The target was a bacterial protein of the DUF2505 family. Its site comprised the edge strand of a β-sheet, the adjoining face of that sheet and a helical surface alongside.

Target sequence: MSSRNKVRCYDYVNHPYAKVKDALSRESNQIFQQSTKSAAARVQDVVAELRVNLAGIDLSKDVRISIKGIKEIPKKVGSPPKSNIELQWEATENPGLFPVMHGELSIYPLTATETQLDFAGEYQVPLGALGSVLDAAIGHRIAEASVLRFINDVATHLRSTLPGL

Starting sequence of the 90-residue minibinder: SLEEKKAELKEEMRRAVLPLLVEFYREGKLDTPEGAALIILERRRLHRKRFGEEPQSANILYSEGTTYFILQAGDVEVEISKEEVERLAQ

Modelled complex:
Amino acid sequence: MSSRNKVRCYDYVNHPYAKVKDALSRESNQIFQQSTKSAAARVQDVVAELRVNLAGIDLSKDVRISIKGIKEIPKKVGSPPKSNIELQWEATENPGLFPVMHGELSIYPLTATETQLDFAGEYQVPLGALGSVLDAAIGHRIAEASVLRFINDVATHLRSTLPGL
Amino acid sequence: SLEEKKAELKEEMRRAVLPLLVEFYREGKLDTPEGAALIILERRRLHRKRFGEEPQSANILYSEGTTYFILQAGDVEVEISKEEVERLAQ
């Protein structure tokens, strides 16, 4: 089996795990919805650079994210704590333009004062809006660009929500 | 100049990270939280060295649908071939 496509993306924020966990527990829906809009906008730019015709479709209005579950694994002796957030991107009107993605965002300590973000996803290469099959290389670039921007934006929102010293 | 600093960071990232990827491949640690943490911290250090500040982002993307790794630090992005890592690890 080689048709499943996997992506893994890591980033970090300069705040301790407990602070980041608390921020996500309060604001995860807002952070993820905004970051999904940003990812869709980035995909729109990439698609334009690759000369794929969107026929006037606004991807930022076509895609939403659903939080399917949040679980914390508490600190144990020899094992740092972490939180796992199950996510799914959903196309609302134009399913052939945005990757169908099932993923898990994990957060856990990177250092005593910093938190690692760890996104693991599986996706299918999206079909084109005009009913044509997208070239696989283009489909992978779309999925990669969406994940990179999503994770970058999640980190940015967390940094803006948490006070600096 | 700014463009010269970005080019130097890009080259330093490739030079520093490629041996780490090869090591992690040999150890079966490629695409693991521990490996990613080391690479993130190293790229953050290099960005601070060149620009005097931490990057906005220091992320790593691994994708099985392509033949490369994407590494970012601030505005700088480097692609490293999976083939090159595998070849050097033999």
């Amino acid at each position: 089996m080689s048709s499943r496509n996997k992506v893994r993306c890591y980033d970090y924020v300069n705040h301790p795990y407990a602070k980041v966990k608390d921020a996500l527990s309060r604001e995860s829906n807002q952070i993820f919805q905004q970051s999904t809009k940003s990812a869709a906008a980035r995909v729109q730019d990439v698609v334009a650079e690759l000369r794929v015709n969107l026929a006037g479709i606004d991807l930022s209005k076509d895609v939403r994210i659903s939080i399917k579950g949040i679980k914390e694994i508490p600190k144990k002796v020899g094992s740092p704590p972490k939180s796992n957030i199950e996510l799914q991107w959903e196309a609302t009107e134009n399913p052939g333009l945005f990757p169908v993605m099932h993923g898990e965002l994990s957060i856990y300590p990177l250092t005593a004062t910093e938190t690692q973000l760890d996104f693991a996803g599986e996706y299918q290469v999206p079909l084109g809006a005009l009913g044509s099959v997208l070239d696989a290389a283009i489909g992978h670039r779309i999925a990669e660009a969406s994940v990179l921007r999503f994770i970058n934006d999640v980190a940015t929102h967390l940094r803006s929500t948490l006070p600096g010293l | 100049s700014l463009e010269e600093k970005k080019a130097e960071l890009k080259e330093e990232m490739r030079r520093a990270v490629l041996p780490l990827l090869v090591e992690f491949y040999r150890e079966g640690k490629l695409d693991t939280p521990e490996g990613a943490a080391l690479i993130i911290l190293e790229r953050r250090r290099l960005h601070r060295k060149r620009f005097g500040e931490e990057p906005q982002s220091a992320n790593i993307l691994y994708s099985e649908g392509t033949t490369y790794f994407i590494l970012q630090a601030g505005d700088v992005e480097v692609e490293i071939s999976k083939e090159e890592v595998e070849r050097l690890a033999q």

All structures and effects below were predicted by a structural model and, though plausible, have not been checked by experiment.

At the start, binder strand 1 ran along the target's edge strand, with the backbones of binder I60, Y62 and E64 hydrogen-bonded to target Y10, R8 and K6. Binder helix 2 covered target Y10 and Y12. Each mutant was made from, and compared with, the best binder so far, called the reference.

The first mutant, N59K+I60P, was predicted to bind worse. Binder N59, in the loop before strand 1, had rested against target D11 while I60 paired with target Y10, but the mutant could not be placed reliably. Proline lacks an amide hydrogen and probably disrupted strand pairing, although the lysine may have contributed.

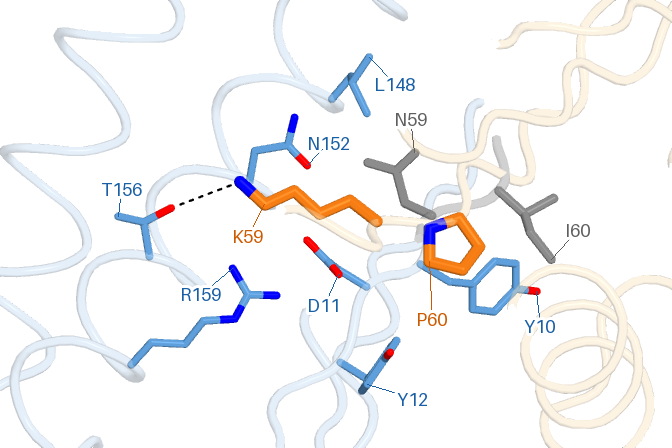
Binder N59K+I60P near target Y10, D11 and Y12, with old side chains in gray, new ones in orange and target residues in blue. The close-ups each come from a single predicted structure, whose polar contacts are dashed; the text counts only contacts that most of the models share.

With L41A+L61M, computed binding went up, and this mutant became the reference. On binder strand 1, M61 kept the leucine's contacts with target V7, E144, V147 and L148 and also reached target C9. Flexible methionine may have fitted this largely hydrophobic groove more closely. In helix 2, L41 had only grazed target L110 and E114, and A41 made no lasting contact; the share of each replacement was not separated.

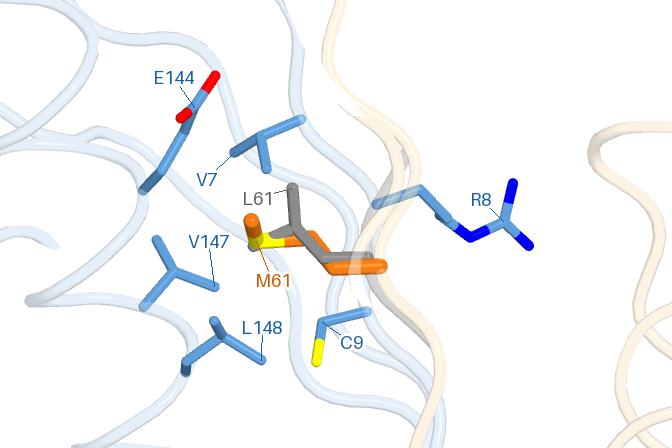
Binder L61M among target V7, C9, E144, V147 and L148.

D31N+H47Y was predicted to be beneficial, and both replacements were carried forward. In the loop before binder helix 2, N31 still lay against target R8 and hydrogen-bonded to target Y10, but gave up the aspartate's salt bridge to R8. Helix position 47 had no stable target contact before or after. These contacts did not explain the gain.

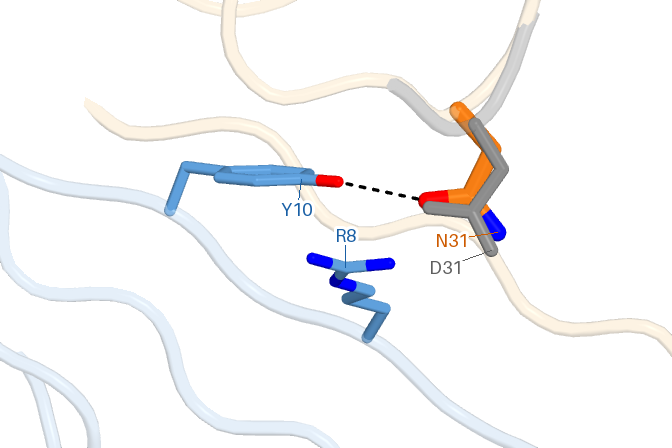
Binder D31N beside target R8 and Y10.

The predicted effect of Q56E+M61W was negative. Binder loop residue 56 kept its backbone hydrogen bond to target R159. W61 stayed in the groove but missed target C9, and neighboring binder Y62 lost contact with target Y10. The rigid indole may have fitted less well than methionine, though the added negative charge could also have mattered.

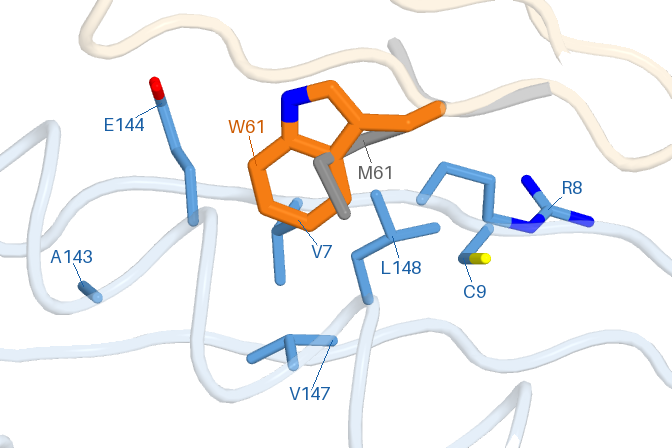
Binder M61W with target V7, C9, E144, V147 and L148.

A36Y+I60R was predicted to bind far worse. Binder A36 in helix 2 and I60 in strand 1 had both lain against target Y10, and with the two replaced the model found no dependable arrangement. Such large side chains converging on the same ring plausibly crowded it.

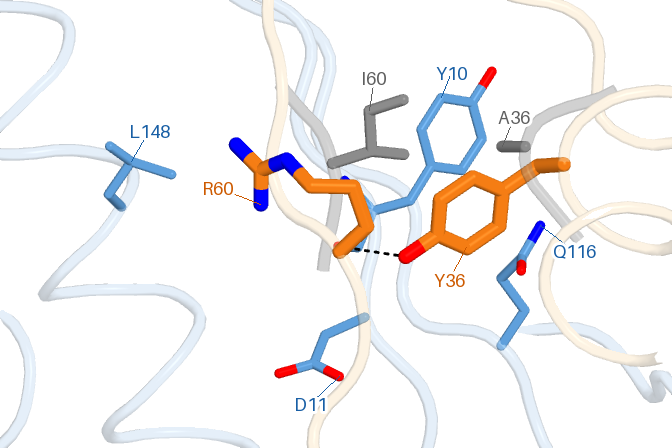
Binder A36Y+I60R around target Y10, D11, Q116 and L148.

For A36G alone, computed binding went down sharply. Without the alanine's methyl group, this helix position hardly reached target Y10. Binder P33 lost its backbone hydrogen bond to target Q116, and the earlier contacts of binder N31 gave way to backbone bonds from N31 and T32 to target R8 and Y10. The methyl probably seated the helix on the ring, and glycine may also have loosened the helix itself.

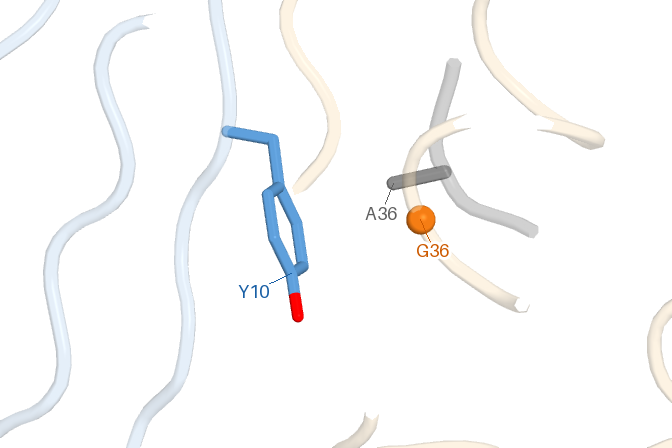
Binder A36G next to target Y10.

A37F+M61W was predicted to be strongly deleterious. In binder helix 2, A37 had only skimmed target L110 and Q116, whereas F37 pressed against L110. This time W61 retained all the methionine's partners, including target C9. However, the hydrogen bonds from binder N31 and P33 to target Y10 and Q116 disappeared, suggesting that the added bulk shifted the start of helix 2.

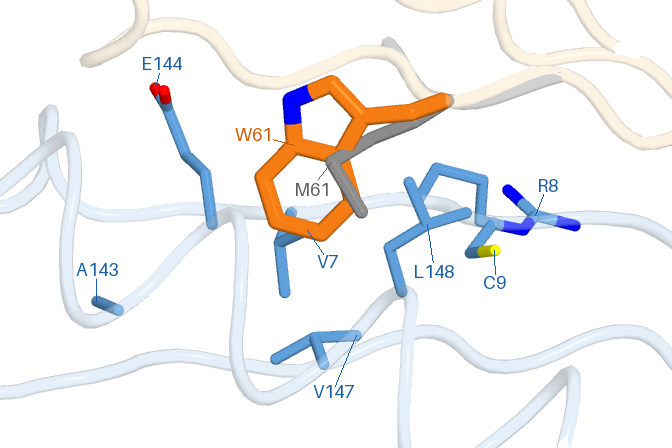
Binder M61W surrounded by target V7, C9, E144, V147 and L148.

The single replacement Y68R was predicted to bind far better and gave the new reference. On binder strand 2, the tyrosine had made no persistent target contact, while the arginine formed a salt bridge with target E144. That attraction apparently outweighed the nearby positive charge of target R141. Binder I40, T66 and I70 also gained contacts with target D11, H140 and E144, respectively, although binder N31 and Y62 let go of target Y10.

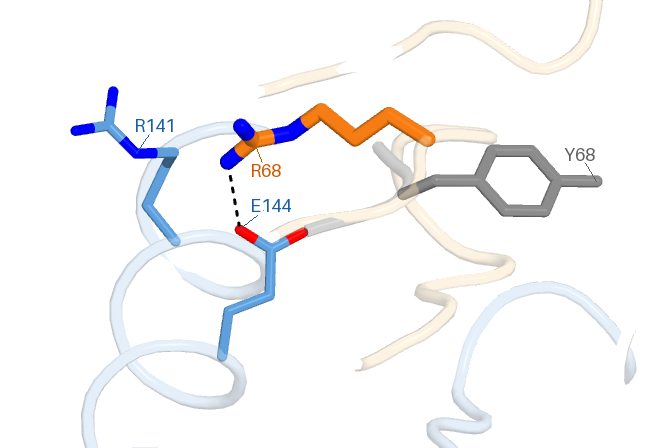
Binder Y68R beside target R141 and E144.

P33Y+R68W had a large negative predicted effect. Tryptophan gave up the salt bridge to target E144 and found no stable partner. At the start of binder helix 2, Y33 lay on target Y108 and L110, in place of the proline's contact with target Y10 and backbone bond to Q116. Binder I40 also came away from target Y10 and D11, so damage on either side of the interface could have been responsible.

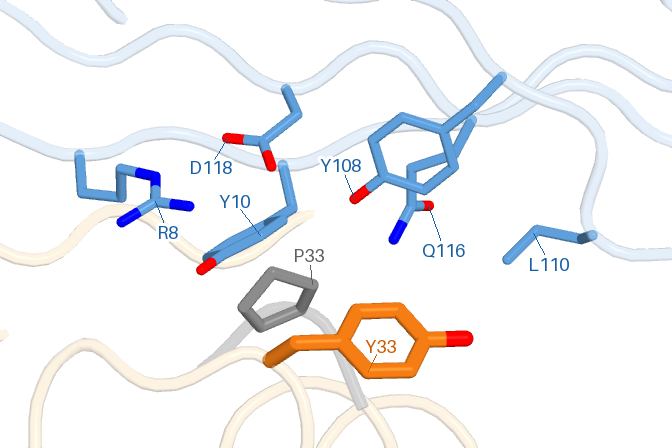
Binder P33Y with target Y10, Y108, L110 and Q116.

A58V was predicted to be neutral, and the reference kept its alanine. Either residue in this binder loop made a backbone hydrogen bond to target D11 and leaned on target Y12. The small branched side chain seemed to be tolerated, even though binder P55 lost its backbone bond to target Y12.

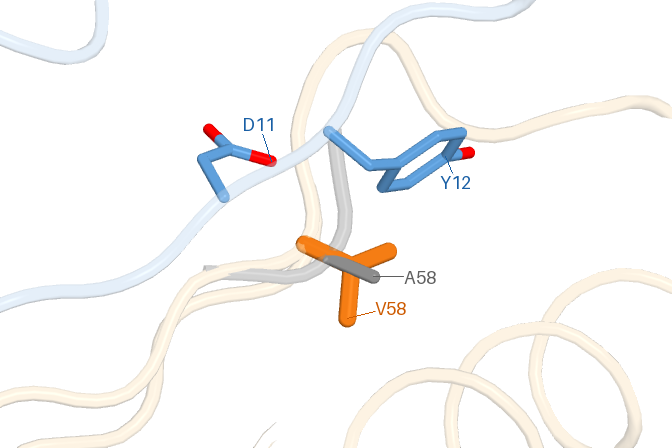
Binder A58V near target D11 and Y12.

Computed binding went down steeply with A36G+E54R. In the binder loop after helix 2, R54 exchanged the glutamate's hydrogen bond to target Y12 for a salt bridge with target E114. G36 again made only glancing contact with target Y10, and binder P33 lost its hold on target Y10 and Q116. Given its earlier effect alone, the glycine was the likely cause, and the new charge pair did not make up for it.

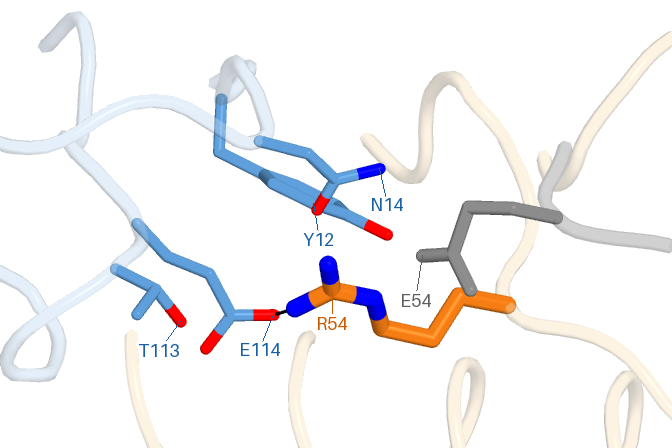
Binder E54R with target Y12, N14 and E114.

The mutant A58Q+S63D was predicted to bind worse. Q58 lost the alanine's backbone bond to target D11 and its contact with target Y12, and binder E54 and P55 no longer bonded to that tyrosine. On strand 1, S63 had hydrogen-bonded to target E144; D63 bonded to target Y123 instead and put a negative charge beside the glutamate. Both repulsion and a dislodged loop were plausible costs.

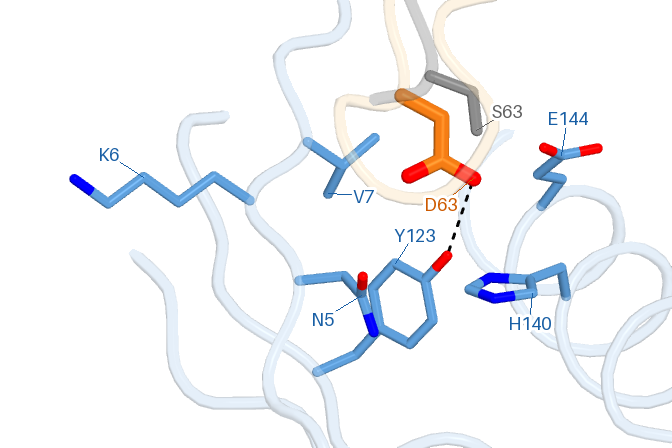
Binder S63D near target V7, Y123, H140 and E144.

For A36Q+G65D, the predicted effect was strongly negative. Q36 still touched target Y10, but binder P33 and I40 no longer did, as though the longer side chain had propped the helix away. In the loop after strand 1, G65 had paired with the backbone of target R4. D65 merely brushed target R4 and K6, forming no salt bridge despite their opposite charge.

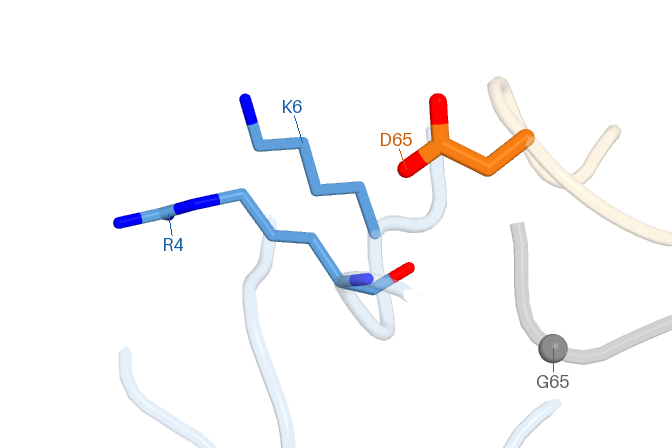
Binder G65D near target R4 and K6, with the old binder superimposed on the new pose.

R44N+S57R was predicted to be highly deleterious. In binder helix 2, N44 stayed against target Y12 and hydrogen-bonded to it, but could not reproduce the arginine's salt bridge to target E114. In the following loop, R57 traded the serine's hydrogen bond to target D11 for contact with target N152, close to the like charge of target R149. Binder A58 also lost its bond to target D11, so both replacements may have undone useful polar anchors.

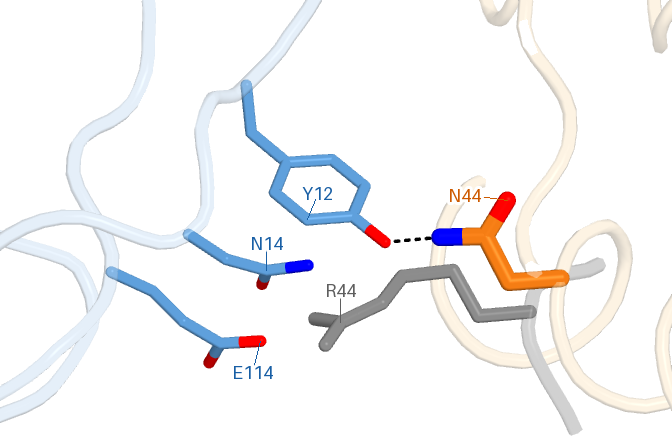
Binder R44N with target Y12, N14 and E114.

With S57Q+E64D, computed binding went down. Binder Q57 hydrogen-bonded to target N152 rather than D11. Just past strand 1, D64 preserved the backbone pairing with target K6 but no longer lay along target R4 and K6 as the glutamate had. Since neither replacement altered charge, side-chain length probably mattered at one or both loop positions.

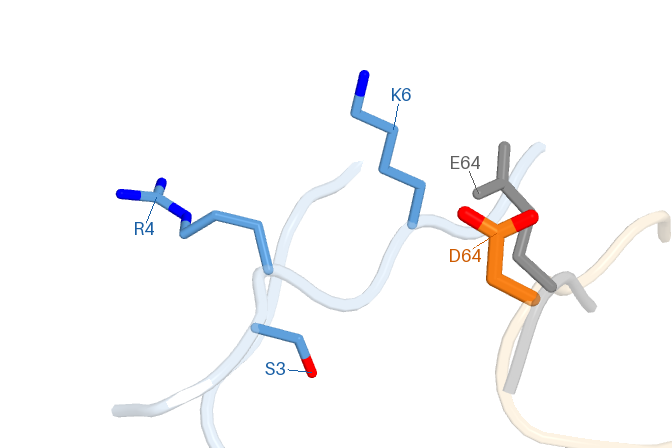
Binder E64D beside target S3, R4 and K6.

I60P+M61L was predicted to bind much worse. These binder strand 1 positions had paired with target Y10 and filled the groove by target C9, and the mutant had no trustworthy placement. Leucine had been accommodated in the starting design, whereas both mutants containing P60 lacked a reliable pose, which pointed to the proline as the main problem.

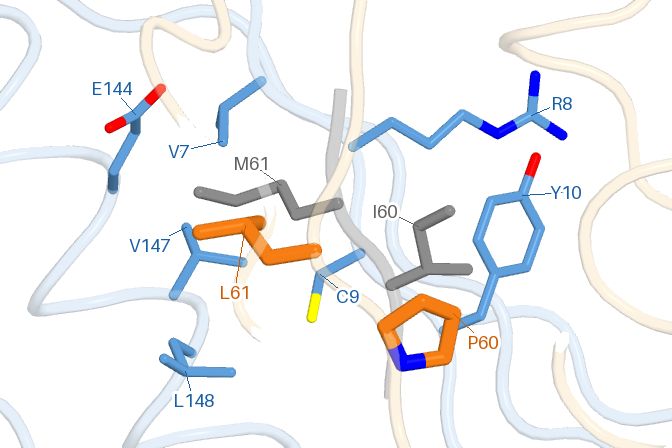
Binder I60P+M61L with target V7, C9, Y10, E144 and L148.

The predicted effect of S57H+A58N was negative. In this binder loop, H57 rested on target N152 and N58 remained against target Y12, but neither kept its predecessor's hydrogen bond to target D11. A new bond from binder N59 to target N152 did not rescue the mutant. As in the other mutants at position 57, reaching N152 appeared a poor exchange for holding D11.

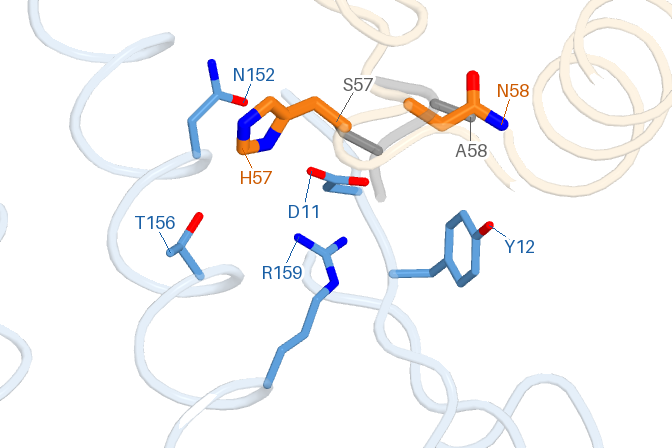
Binder S57H+A58N near target D11, Y12 and N152.

A36I+R68H was predicted to be severely deleterious. On binder strand 2, H68 touched target R141 and hydrogen-bonded to target E144, but this shorter, mostly uncharged residue lacked the salt bridge. In helix 2, I36 contacted target Y10 while binder P33 and I40 lost that ring, repeating the pattern seen with glutamine. Either change could have accounted for the drop.

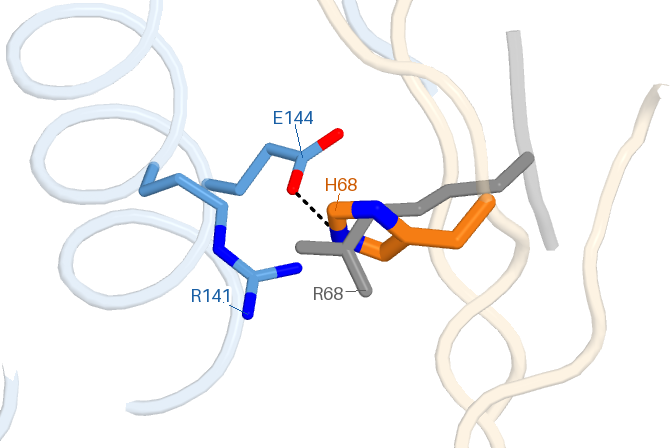
Binder R68H beside target R141 and E144.

The best design overall carried D31N+L41A+H47Y+L61M+Y68R. It was predicted to bind far better than the start, and its interface was modelled with confidence.

Final sequence: SLEEKKAELKEEMRRAVLPLLVEFYREGKLNTPEGAALIIAERRRLYRKRFGEEPQSANIMYSEGTTRFILQAGDVEVEISKEEVERLAQ

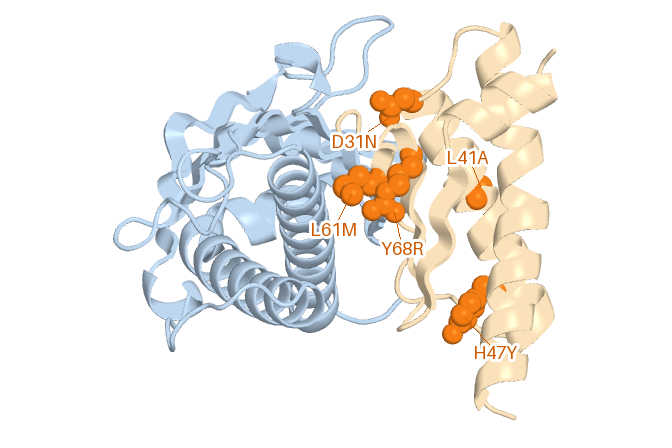
The whole final complex, with the target in pale blue, the binder in pale orange and side chains that differ from the start as orange spheres.

Taken together, the predictions favored a binder that extended the target's sheet, with the backbones of binder I60, Y62, E64 and G65 paired to target Y10, R8, K6 and R4. On one side of this strand, they favored a flexible hydrophobic side chain, methionine, at binder position 61, in the groove lined by target V7, C9, V147 and L148. Nearby target E144 was best served by hydroxyl groups at binder positions 63 and 66 and a long, positive arginine at 68, the only gain traced to a single replacement.

On the other side, the predictions favored close packing of binder P33, A36 and I40 over target Y10, with alanine the preferred size at 36. Binder R44 supplied a positive partner for target E114, and small residues at binder positions 57 and 58 held target D11, with serine at the former and alanine or valine at the latter. The clearest thing to avoid in the binder was glycine at 36. On the weaker evidence of paired replacements, the predictions also disfavored proline at 60, larger residues at 33, 36, 37 or 57, tryptophan at 61, an acidic residue beside target E144, and loss of the arginine at 44 or 68.